# Antibody variants against the exodeoxyribonuclease 7 small subunit

The target was the exodeoxyribonuclease 7 small subunit from Halieaceae.

Target sequence: MPPKKKPATFASTIEQLEALVAKLEHSETPLEESLVSFEQGVKLIRQAQHELMSAEQKVQQLLADVPEEADMDDN

Starting Fv, numbered sequentially along each chain: VH: EVQLVESGGGLVKPGGSLKLSCTASGFTFSKYPMSWVRQTPEKRLEWVAFINHDGSSTYYPDTVKGRFTISRDNAENTLYLQMSSLKSEDTAIYYCAREKAGVFEYWGLGTTLTVSS VL: DIQMTQSPSSLSASLGGRVTITCKASQDIDHKVAWYQHKPGKGPRLLIHYANIHAPGIPSRFSGSGSGRDYSFSISNLEPEDVATYYCLQDKDDDSFGAGTKLELK

Predicted structure:
């Protein structure tokens, strides 16, 4: 049985991105370091989009598995 | 000021049980995921339990899975770690930690568990 | 599981000097590394997260860098208060720490 792993979450990824943006807004960051930080930011945005898409897919699957409210009256 | 105060450590025989508590203040406890992290006598740091902000998800490494249970009472601003089937390898200082951005942002001072025959 | 290999295990350096500590991850951790300072009788203190972002209130003489599997942490202008043990942490999967580096002053 595979072990459960502590997942990265959308919230934690957004918090990381917010911290990186705050760093980039600091006016004394050298250009080369700023470009590296920008690349990191693009990766974090991609990760957040991926995590959001995964959450949307899970929600759609859960909604597909739940009977419509009108059908729940069969009990 | 963020404060985390652990308590409940002590001396326990192998196979025994103990429950640790961590009282939080200076922040909105129910907004934050929390973890327990321990420091062994060899000065190694090990994450041992995680709980999300509302208690609906928990995670453990294999070393403690099935023996340790993390829980929280958001009304009392308190985090818990119930430990059972204790082994000598569980001897450590146990820290309560507030998580943010996937890392342990603030830590308490720790409480010591000793498991000895 | 991701292993963090931290080196060196101990360091001795002079006041005002500079030291560098490294951590190598067993797989790509995409900047998901943090650095902690730990002094006896206290809880660990977060210095750097996401490879190179300072925690609030951390002076710029602490710095981090790296990518992929290879990460570095440096302290410049060493002060007496920097005597401590330093740990790296990966937070990509099931958090794990390096073995620590004990820093002493000459």
């Amino acid at each position: 049985m595979p072990p459960k792993k502590k997942p990265a979450t959308f919230a934690s990824t957004i918090e990381q991105l917010e911290a990186l943006v705050a760093k980039l807004e600091h006016s004394e960051t050298p250009l080369e370091e700023s470009l590296v930080s920008f690349e990191q930011g693009v990766k974090l945005i991609r990760q957040a989009q991926h995590e959001l898409m995964s959450a949307e897919q899970k929600v759609q699957q859960l909604l597909a598995d739940v009977p419509e409210e009108a059908d729940m009256d069969d009990n | 000021e963020v404060q985390l105060v652990e308590s409940g450590g002590g001396l326990v025989k192998p196979g025994g049980s103990l429950k640790l508590s961590c009282t939080a203040s200076g922040f909105t406890f129910s907004k934050y995921p929390m973890s327990w992290v321990r420091q062994t006598p060899e000065k190694r740091l090990e994450w041992v339990a995680f709980i999300n902000h509302d208690g609906s998800s928990t995670y453990y490494p294999d070393t403690v899975k099935g023996r340790f249970t993390i829980s929280r009472d958001n009304a009392e601003n308190t985090l818990y770690l119930q430990m059972s089937s204790l082994k000598s390898e569980d001897t450590a200082i146990y820290y309560c930690a507030r998580e943010k951005a996937g890392v342990f942002e603030y830590w308490g001072l720790g409480t010591t568990l000793t498991v000895s025959s | 599981d991701i292993q963090m290999t931290q080196s060196p295990s101990s360091l001795s350096a002079s006041l005002g000097g500079r030291v560098t500590i490294t951590c190598k991850a067993s797989q790509d951790i995409d900047h998901k590394v943090a650095w902690y300072q730990h002094k006896p009788g206290k809880g660990p203190r977060l210095l750097i997260h996401y490879a190179n972002i300072h925690a609030p209130g951390i002076p710029s003489r602490f710095s981090g860098s790296g990518s992929g599997r290879d990460y570095s942490f440096s302290i410049s202008n060493l002060e007496p208060e920097d005597v401590a043990t330093y740990y790296c942490l990966q937070d990509k999967d099931d958090d794990s720490f390096g073995a620590g580096t004990k820093l002493e002053l000459k």

Nothing here was measured: every structure and every effect is a prediction.

## 1. CDR-H1 and CDR-L2

The first variant changed VH Pro33 to His and VL Ile53 to Leu. The proline had no stable contact, while the isoleucine lay against target Ala19 and Leu20. The predicted effect was negative. No reliable binding pose emerged, leaving the cause unclear.

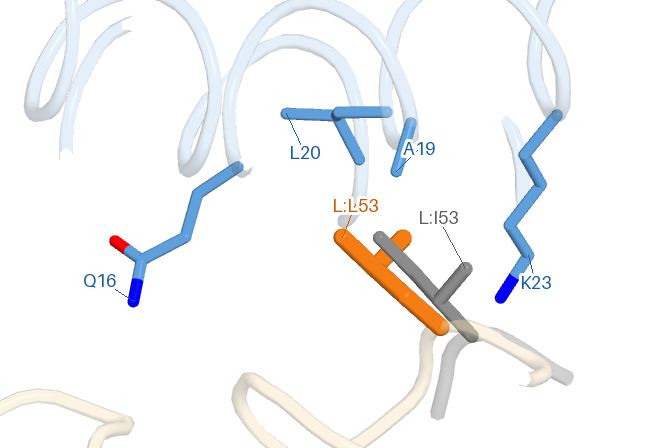
VL Ile53 to Leu beside target Ala19 and Leu20, with the old side chain gray, the new one orange and target residues blue. In every panel, a dashed line is a polar contact in that particular model; the text goes by what most predictions agree on, which may be fewer bonds.

## 2. CDR-H2 and CDR-H3

VH Phe50, which rested against target Lys6, became Gln. VH Ala101, which touched target Glu15 and Gln16 and hydrogen-bonded to both through its backbone, became Leu. This was predicted to be harmful, and the model found no convincing placement. Leucine may have crowded a close approach to the helix.

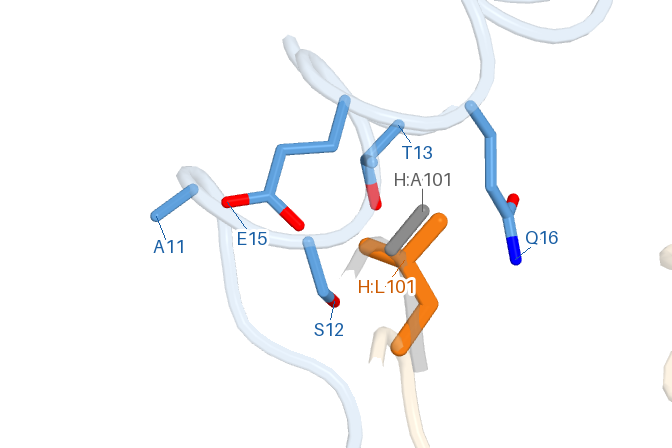
VH Ala101 to Leu near target Glu15 and Gln16.

## 3. CDR-H2 and CDR-L3

The replacements were VH Tyr59 to Leu and VL Asp93 to Leu. The tyrosine lined target Lys4 through Pro7, and the aspartate touched target Lys5. A predicted loss followed, with the pose unresolved. Losing a broad ring and a negative charge plausibly suited this basic segment poorly.

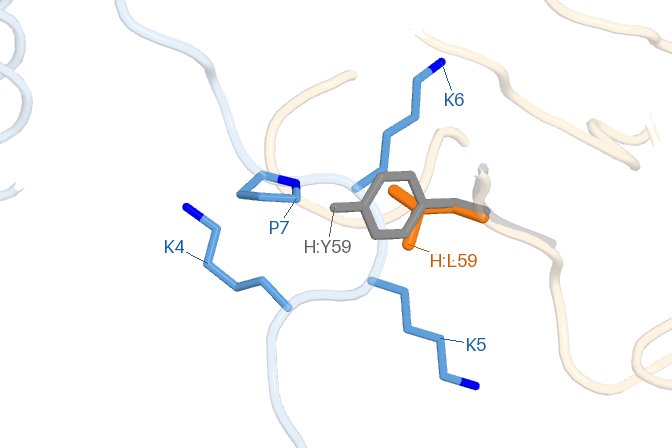
VH Tyr59 to Leu alongside target Lys4 through Pro7.

## 4. CDR-L1 and CDR-L3

This variant changed VL His31 to Phe and VL Asp91 to Asn. The histidine touched and hydrogen-bonded to target Gln40; the aspartate only grazed target Gln16. The predicted gain was large, and the variant became the parent sequence.

VL Phe31 spread across target Glu39, Gln40 and Lys43, whose side-chain carbons can support an aromatic ring, while VL Asn91 made no lasting contact. VL Tyr50 gained hydrogen bonds to target Gln40, and VL His49 replaced VL Lys32 in bonding to target Gln16. The ring's wider coverage was the likelier cause, though neither replacement was tested alone.

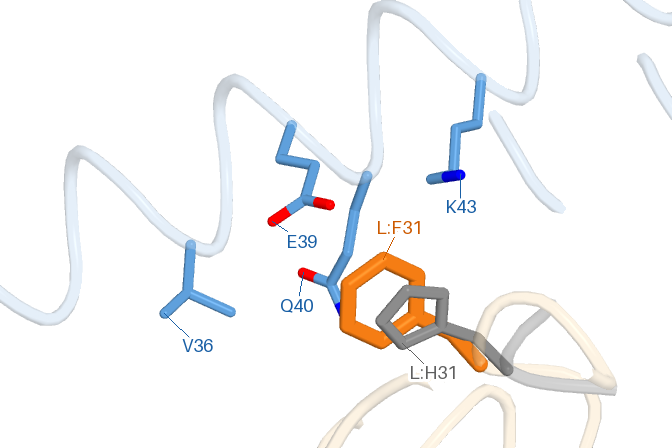
VL His31 to Phe near target Glu39, Gln40 and Lys43.

## 5. CDR-H3 and CDR-L2

VH Gly102, at the edge of target Ser12, became Asp, and VL Ile53, now against target Ala19, Leu20 and Lys23, became Leu. The pair was predicted to be harmful. The aspartate bonded to target Ser12 and the leucine kept the same neighbors, but VL His49 and Tyr50 lost contacts with target Gln16, perhaps outweighing the new bond.

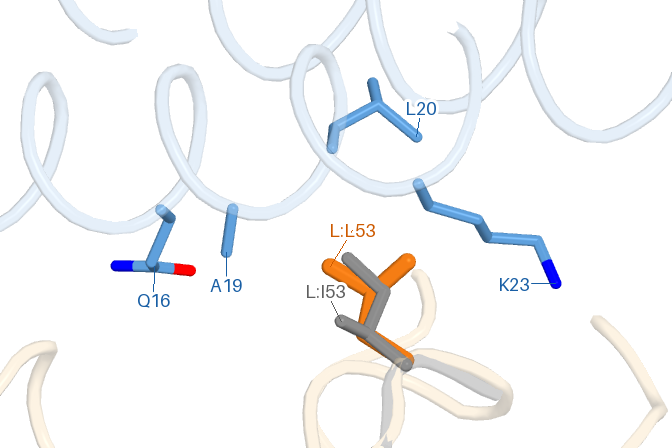
VL Ile53 to Leu beside target Ala19, Leu20 and Lys23.

## 6. CDR-L2 and CDR-L3

VL Ile53 to Leu, at the same helical patch, was paired with VL Lys92 to Tyr, where the lysine had no consistent partner. The result was a predicted loss. The tyrosine merely brushed target Lys4, and VL His49 again lost its bond to target Gln16. Leucine's different branching may have shifted the fit, despite its unchanged neighbors.

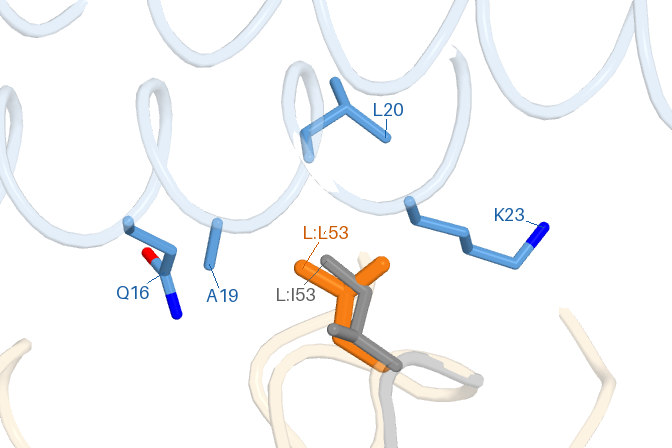
VL Ile53 to Leu among target Gln16, Ala19, Leu20 and Lys23.

## 7. CDR-H2 and CDR-L1

VH Phe50, against target Lys6, became Tyr, and VL Phe31, over target Glu39, Gln40 and Lys43, became Lys. The predicted effect was strongly negative, and no dependable pose remained. The new lysine removed the ring and may have repelled target Lys43.

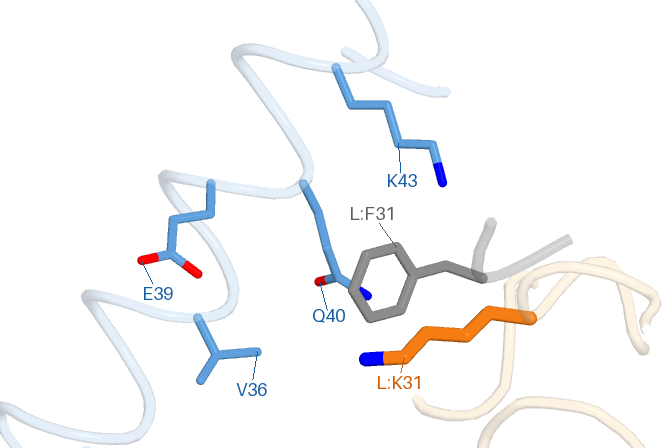
VL Phe31 to Lys near target Glu39, Gln40 and Lys43.

## 8. Neighbors in CDR-L1

The replacements were VL Asp30 to Gln and VL Phe31 to Asn. Both old residues touched target Lys43, the aspartate through a salt bridge. They produced a large predicted loss and an uncertain placement. Neutral amides could presumably supply neither the charge pairing nor the ring's surface.

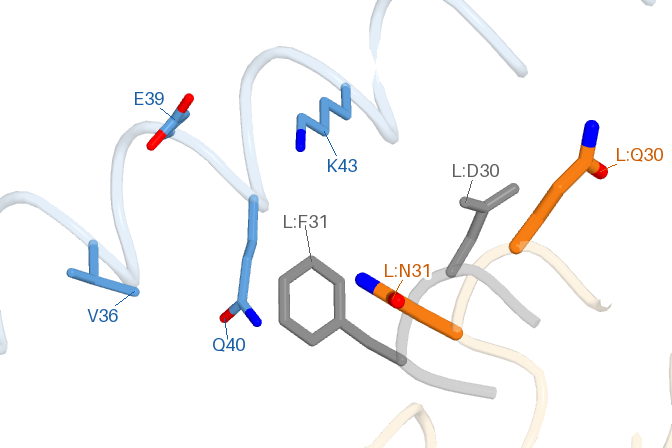
VL Asp30 to Gln and Phe31 to Asn near target Gln40 and Lys43.

## 9. Two positions in CDR-L2

VL Tyr50, which lay against target Gln16, Gln40 and Leu44, became Trp, and VL Asn52 became Tyr. Both had hydrogen-bonded to target Gln40. This was predicted to be very harmful. The complex could not be modelled with confidence; two larger side chains may have overfilled the site.

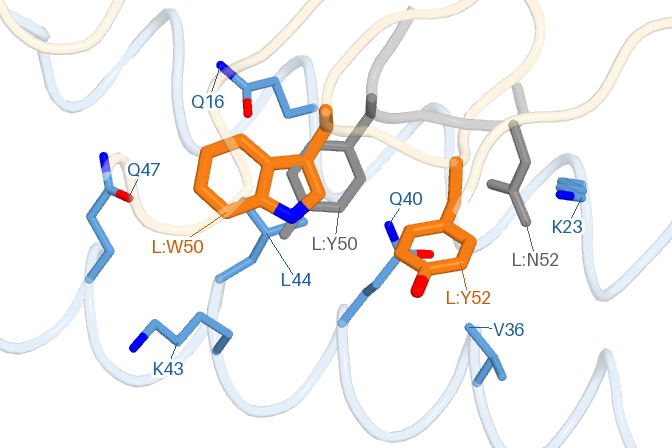
VL Tyr50 to Trp and Asn52 to Tyr around target Gln16, Gln40 and Leu44.

## 10. CDR-L1 and CDR-L3

VL Phe31, covering target Glu39, Gln40 and Lys43, became Trp. VL Asp94, which touched target Lys5 and bonded to the backbone of target Lys6, became Leu. The predicted effect was negative. Tryptophan kept the ring's partners, but the backbone bond disappeared, as did the salt bridge from VL Asp93 to target Lys5. A less acidic loop possibly held the lysines less well.

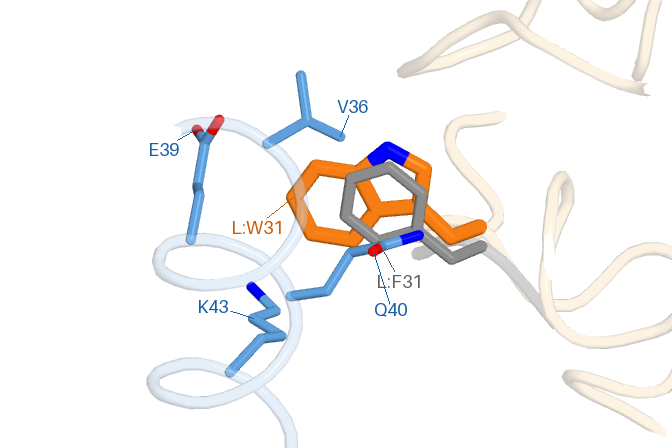
VL Phe31 to Trp near target Glu39, Gln40 and Lys43.

## 11. CDR-L1 and CDR-L2

This variant changed VL Asp30 to Gln and VL Tyr50 to His. The aspartate paired with target Lys43, and the tyrosine spanned target Gln16, Gln40 and Leu44. A large predicted loss resulted, without a trustworthy pose. The salt bridge could no longer form, and histidine may have been too small to span both helices.

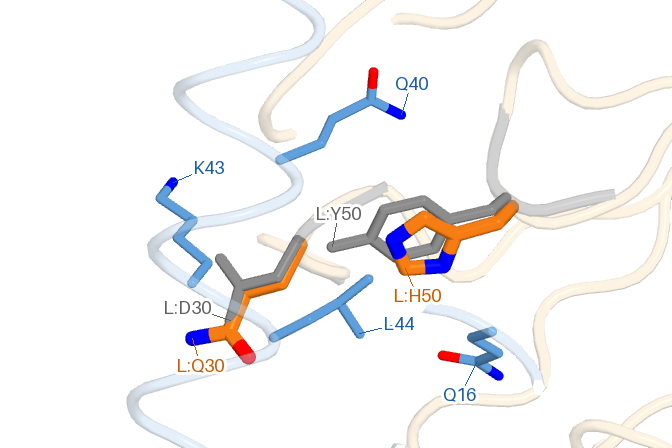
VL Asp30 to Gln and Tyr50 to His near target Gln16, Gln40, Lys43 and Leu44.

## 12. CDR-L1 and CDR-L2

VL Lys32, hydrogen-bonded to target Gln47, became Asn, and VL Ala51, just within reach of target Gln40, became Phe. The predicted effect was strongly negative. Although the phenylalanine met target Val36 and Gln40, the asparagine only skimmed target Gln16, and VL His49 lost its bond there. Asparagine was probably too short to reach target Gln47.

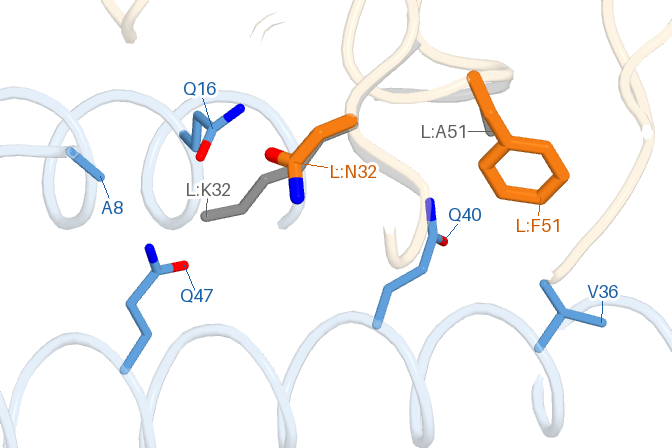
VL Lys32 to Asn and Ala51 to Phe near target Gln16, Val36, Gln40 and Gln47.

## 13. CDR-L1 and CDR-L3

The replacements were VL Phe31 to Met, over target Glu39, Gln40 and Lys43, and VL Asp94 to Asn, beside target Lys5 and Lys6. They were predicted to be very harmful. Asparagine preserved the old contacts, though not the charge. Methionine reached only target Gln40, which lost bonds to VL Tyr50 and Asn52, suggesting that a flexible chain substituted poorly for the ring.

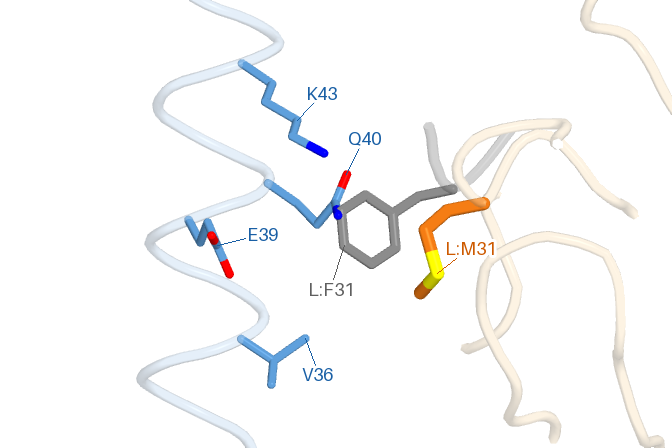
VL Phe31 to Met near target Glu39, Gln40 and Lys43.

## 14. CDR-H1 and CDR-L1

VH Ser35, in marginal contact with target Lys6, became Trp, and VL Asp30, salt-bridged to target Lys43, became Tyr. The predicted loss was large, and the placement was unreliable. Crowding near target Lys6, the missing charge pair, or both could have been responsible.

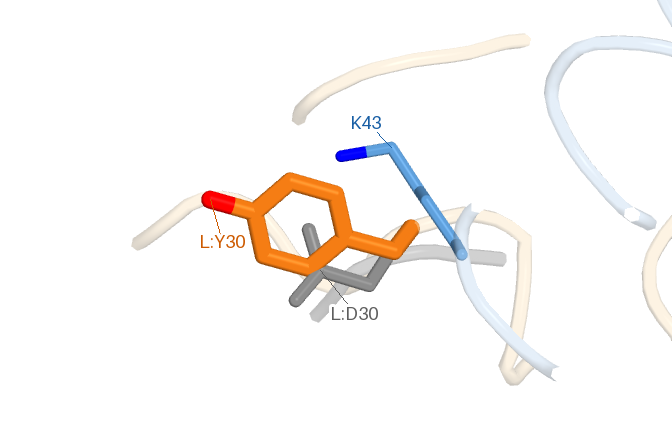
VL Asp30 to Tyr beside target Lys43, with the variant laid onto the parent's pose.

## 15. CDR-H2 and CDR-L1

This variant changed VH Phe50 to Asp, next to target Lys6, and VL Phe31 to Leu, over target Glu39, Gln40 and Lys43. The predicted effect was strongly negative. The aspartate formed a salt bridge with target Lys6, but leucine touched only target Gln40, and VL His49 and Tyr50 each lost a hydrogen bond. As with methionine, hydrophobicity alone seemed insufficient at VL position 31.

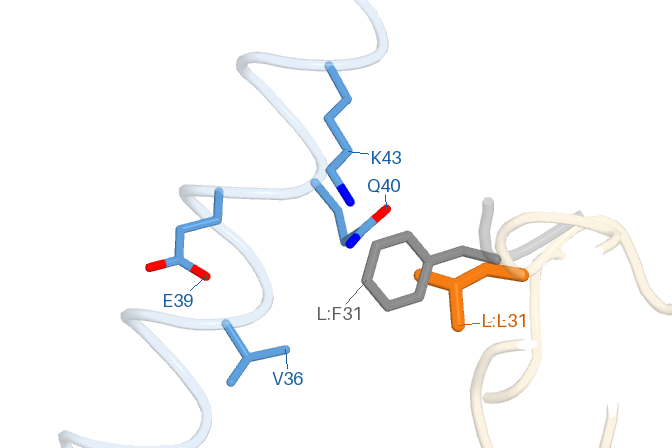
VL Phe31 to Leu near target Glu39, Gln40 and Lys43.

## 16. CDR-H2 and CDR-H3

VH Tyr59, along target Lys4 through Pro7, became Arg, and VH Glu99, salt-bridged to target Lys6, became Gly. This was predicted to be very harmful, and no credible pose was found. Both replacements made the surface facing the lysines more positive, which probably discouraged their approach.

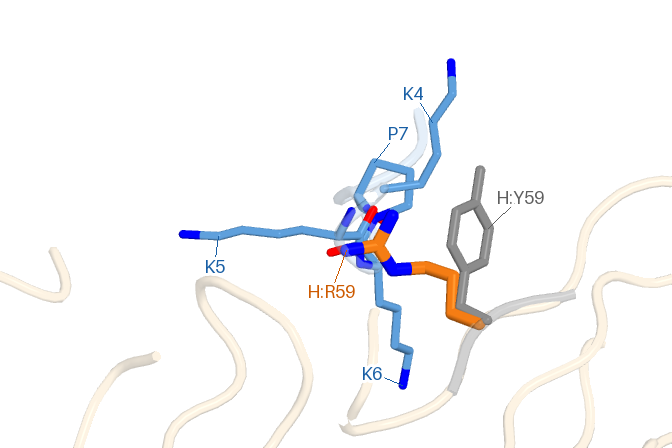
VH Tyr59 to Arg near target Lys4 through Pro7, with the variant superimposed on the parent's pose.

## 17. Two positions in CDR-L3

The replacements were VL Lys92 to Tyr and VL Asp94 to Glu. The lysine lacked a stable contact; the aspartate touched target Lys5 and bonded to the backbone of target Lys6. The pair was predicted to be helpful and was carried forward.

VL Tyr92 lay against target Met1 and Lys4 and bonded to the latter through its backbone. VL Glu94 kept only the target Lys5 contact. VL Asp93 gave up its salt bridge but bonded to the backbone of target Lys5 and Lys6, while VH Tyr59 lost target Lys4 and Lys5. The target's tail apparently settled differently against a more acidic CDR-L3. Tyr92 had accompanied a predicted loss in variant 6, so its value may depend on context.

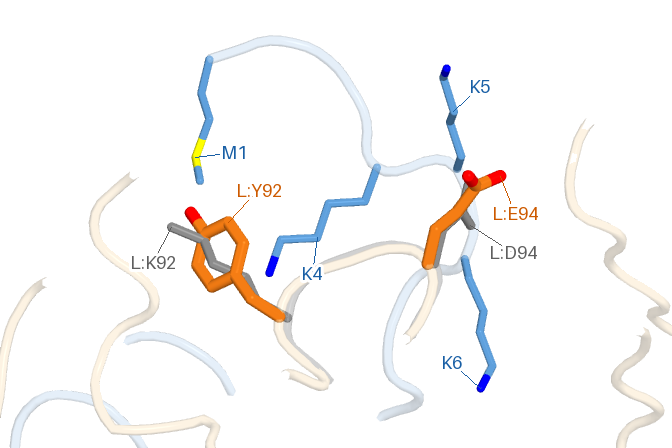
VL Lys92 to Tyr and Asp94 to Glu beside target Met1, Lys4, Lys5 and Lys6.

## What the predictions favor

Variant 17 was the best overall, a large predicted gain over the start, although its modelled interface was only moderately confident. It carried VL His31 to Phe, Asp91 to Asn, Lys92 to Tyr and Asp94 to Glu.

Final sequence: VH: EVQLVESGGGLVKPGGSLKLSCTASGFTFSKYPMSWVRQTPEKRLEWVAFINHDGSSTYYPDTVKGRFTISRDNAENTLYLQMSSLKSEDTAIYYCAREKAGVFEYWGLGTTLTVSS VL: DIQMTQSPSSLSASLGGRVTITCKASQDIDFKVAWYQHKPGKGPRLLIHYANIHAPGIPSRFSGSGSGRDYSFSISNLEPEDVATYYCLQNYDEDSFGAGTKLELK

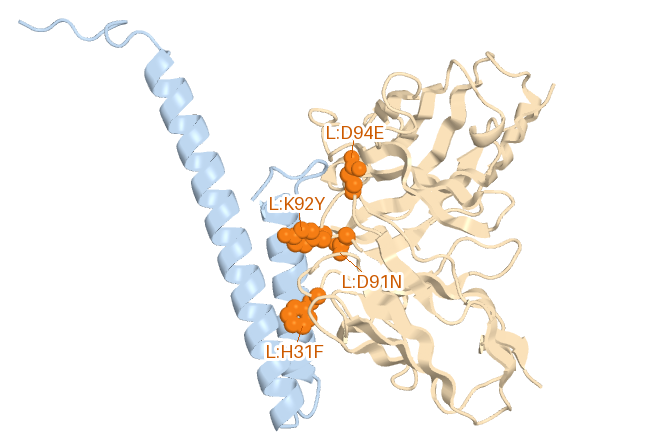
The final complex, with the target pale blue, the binder pale orange and side chains that differ from the start as orange spheres.

Because replacements always came in pairs, single-position preferences remained inferences. At the target's basic N-terminal tail, the predictions favored acids and aromatic surfaces together. VH Glu99 and VL Asp95 paired with target Lys6, which lay against VH Trp47, Phe50 and Tyr59. VL Tyr92 and the acids at VL 93 and 94 met the residues just before it.

On the helices, they favored phenylalanine at VL 31 over target Glu39, Gln40 and Lys43, an acid at VL 30 for target Lys43, and tyrosine at VL 50 across target Gln16, Gln40 and Leu44. Polar VL His49, Asn52 and Lys32 bonded to target Gln16, Gln40 and Gln47, respectively. Small VH Ala101 and β-branched VL Ile53 completed the fit.

The predictions argued against nonaromatic side chains at VL 31, extra bulk at VL 50 to 52, added positive charge facing the target's lysines, and new contacts gained at the expense of the bonds around target Gln16 and Gln40.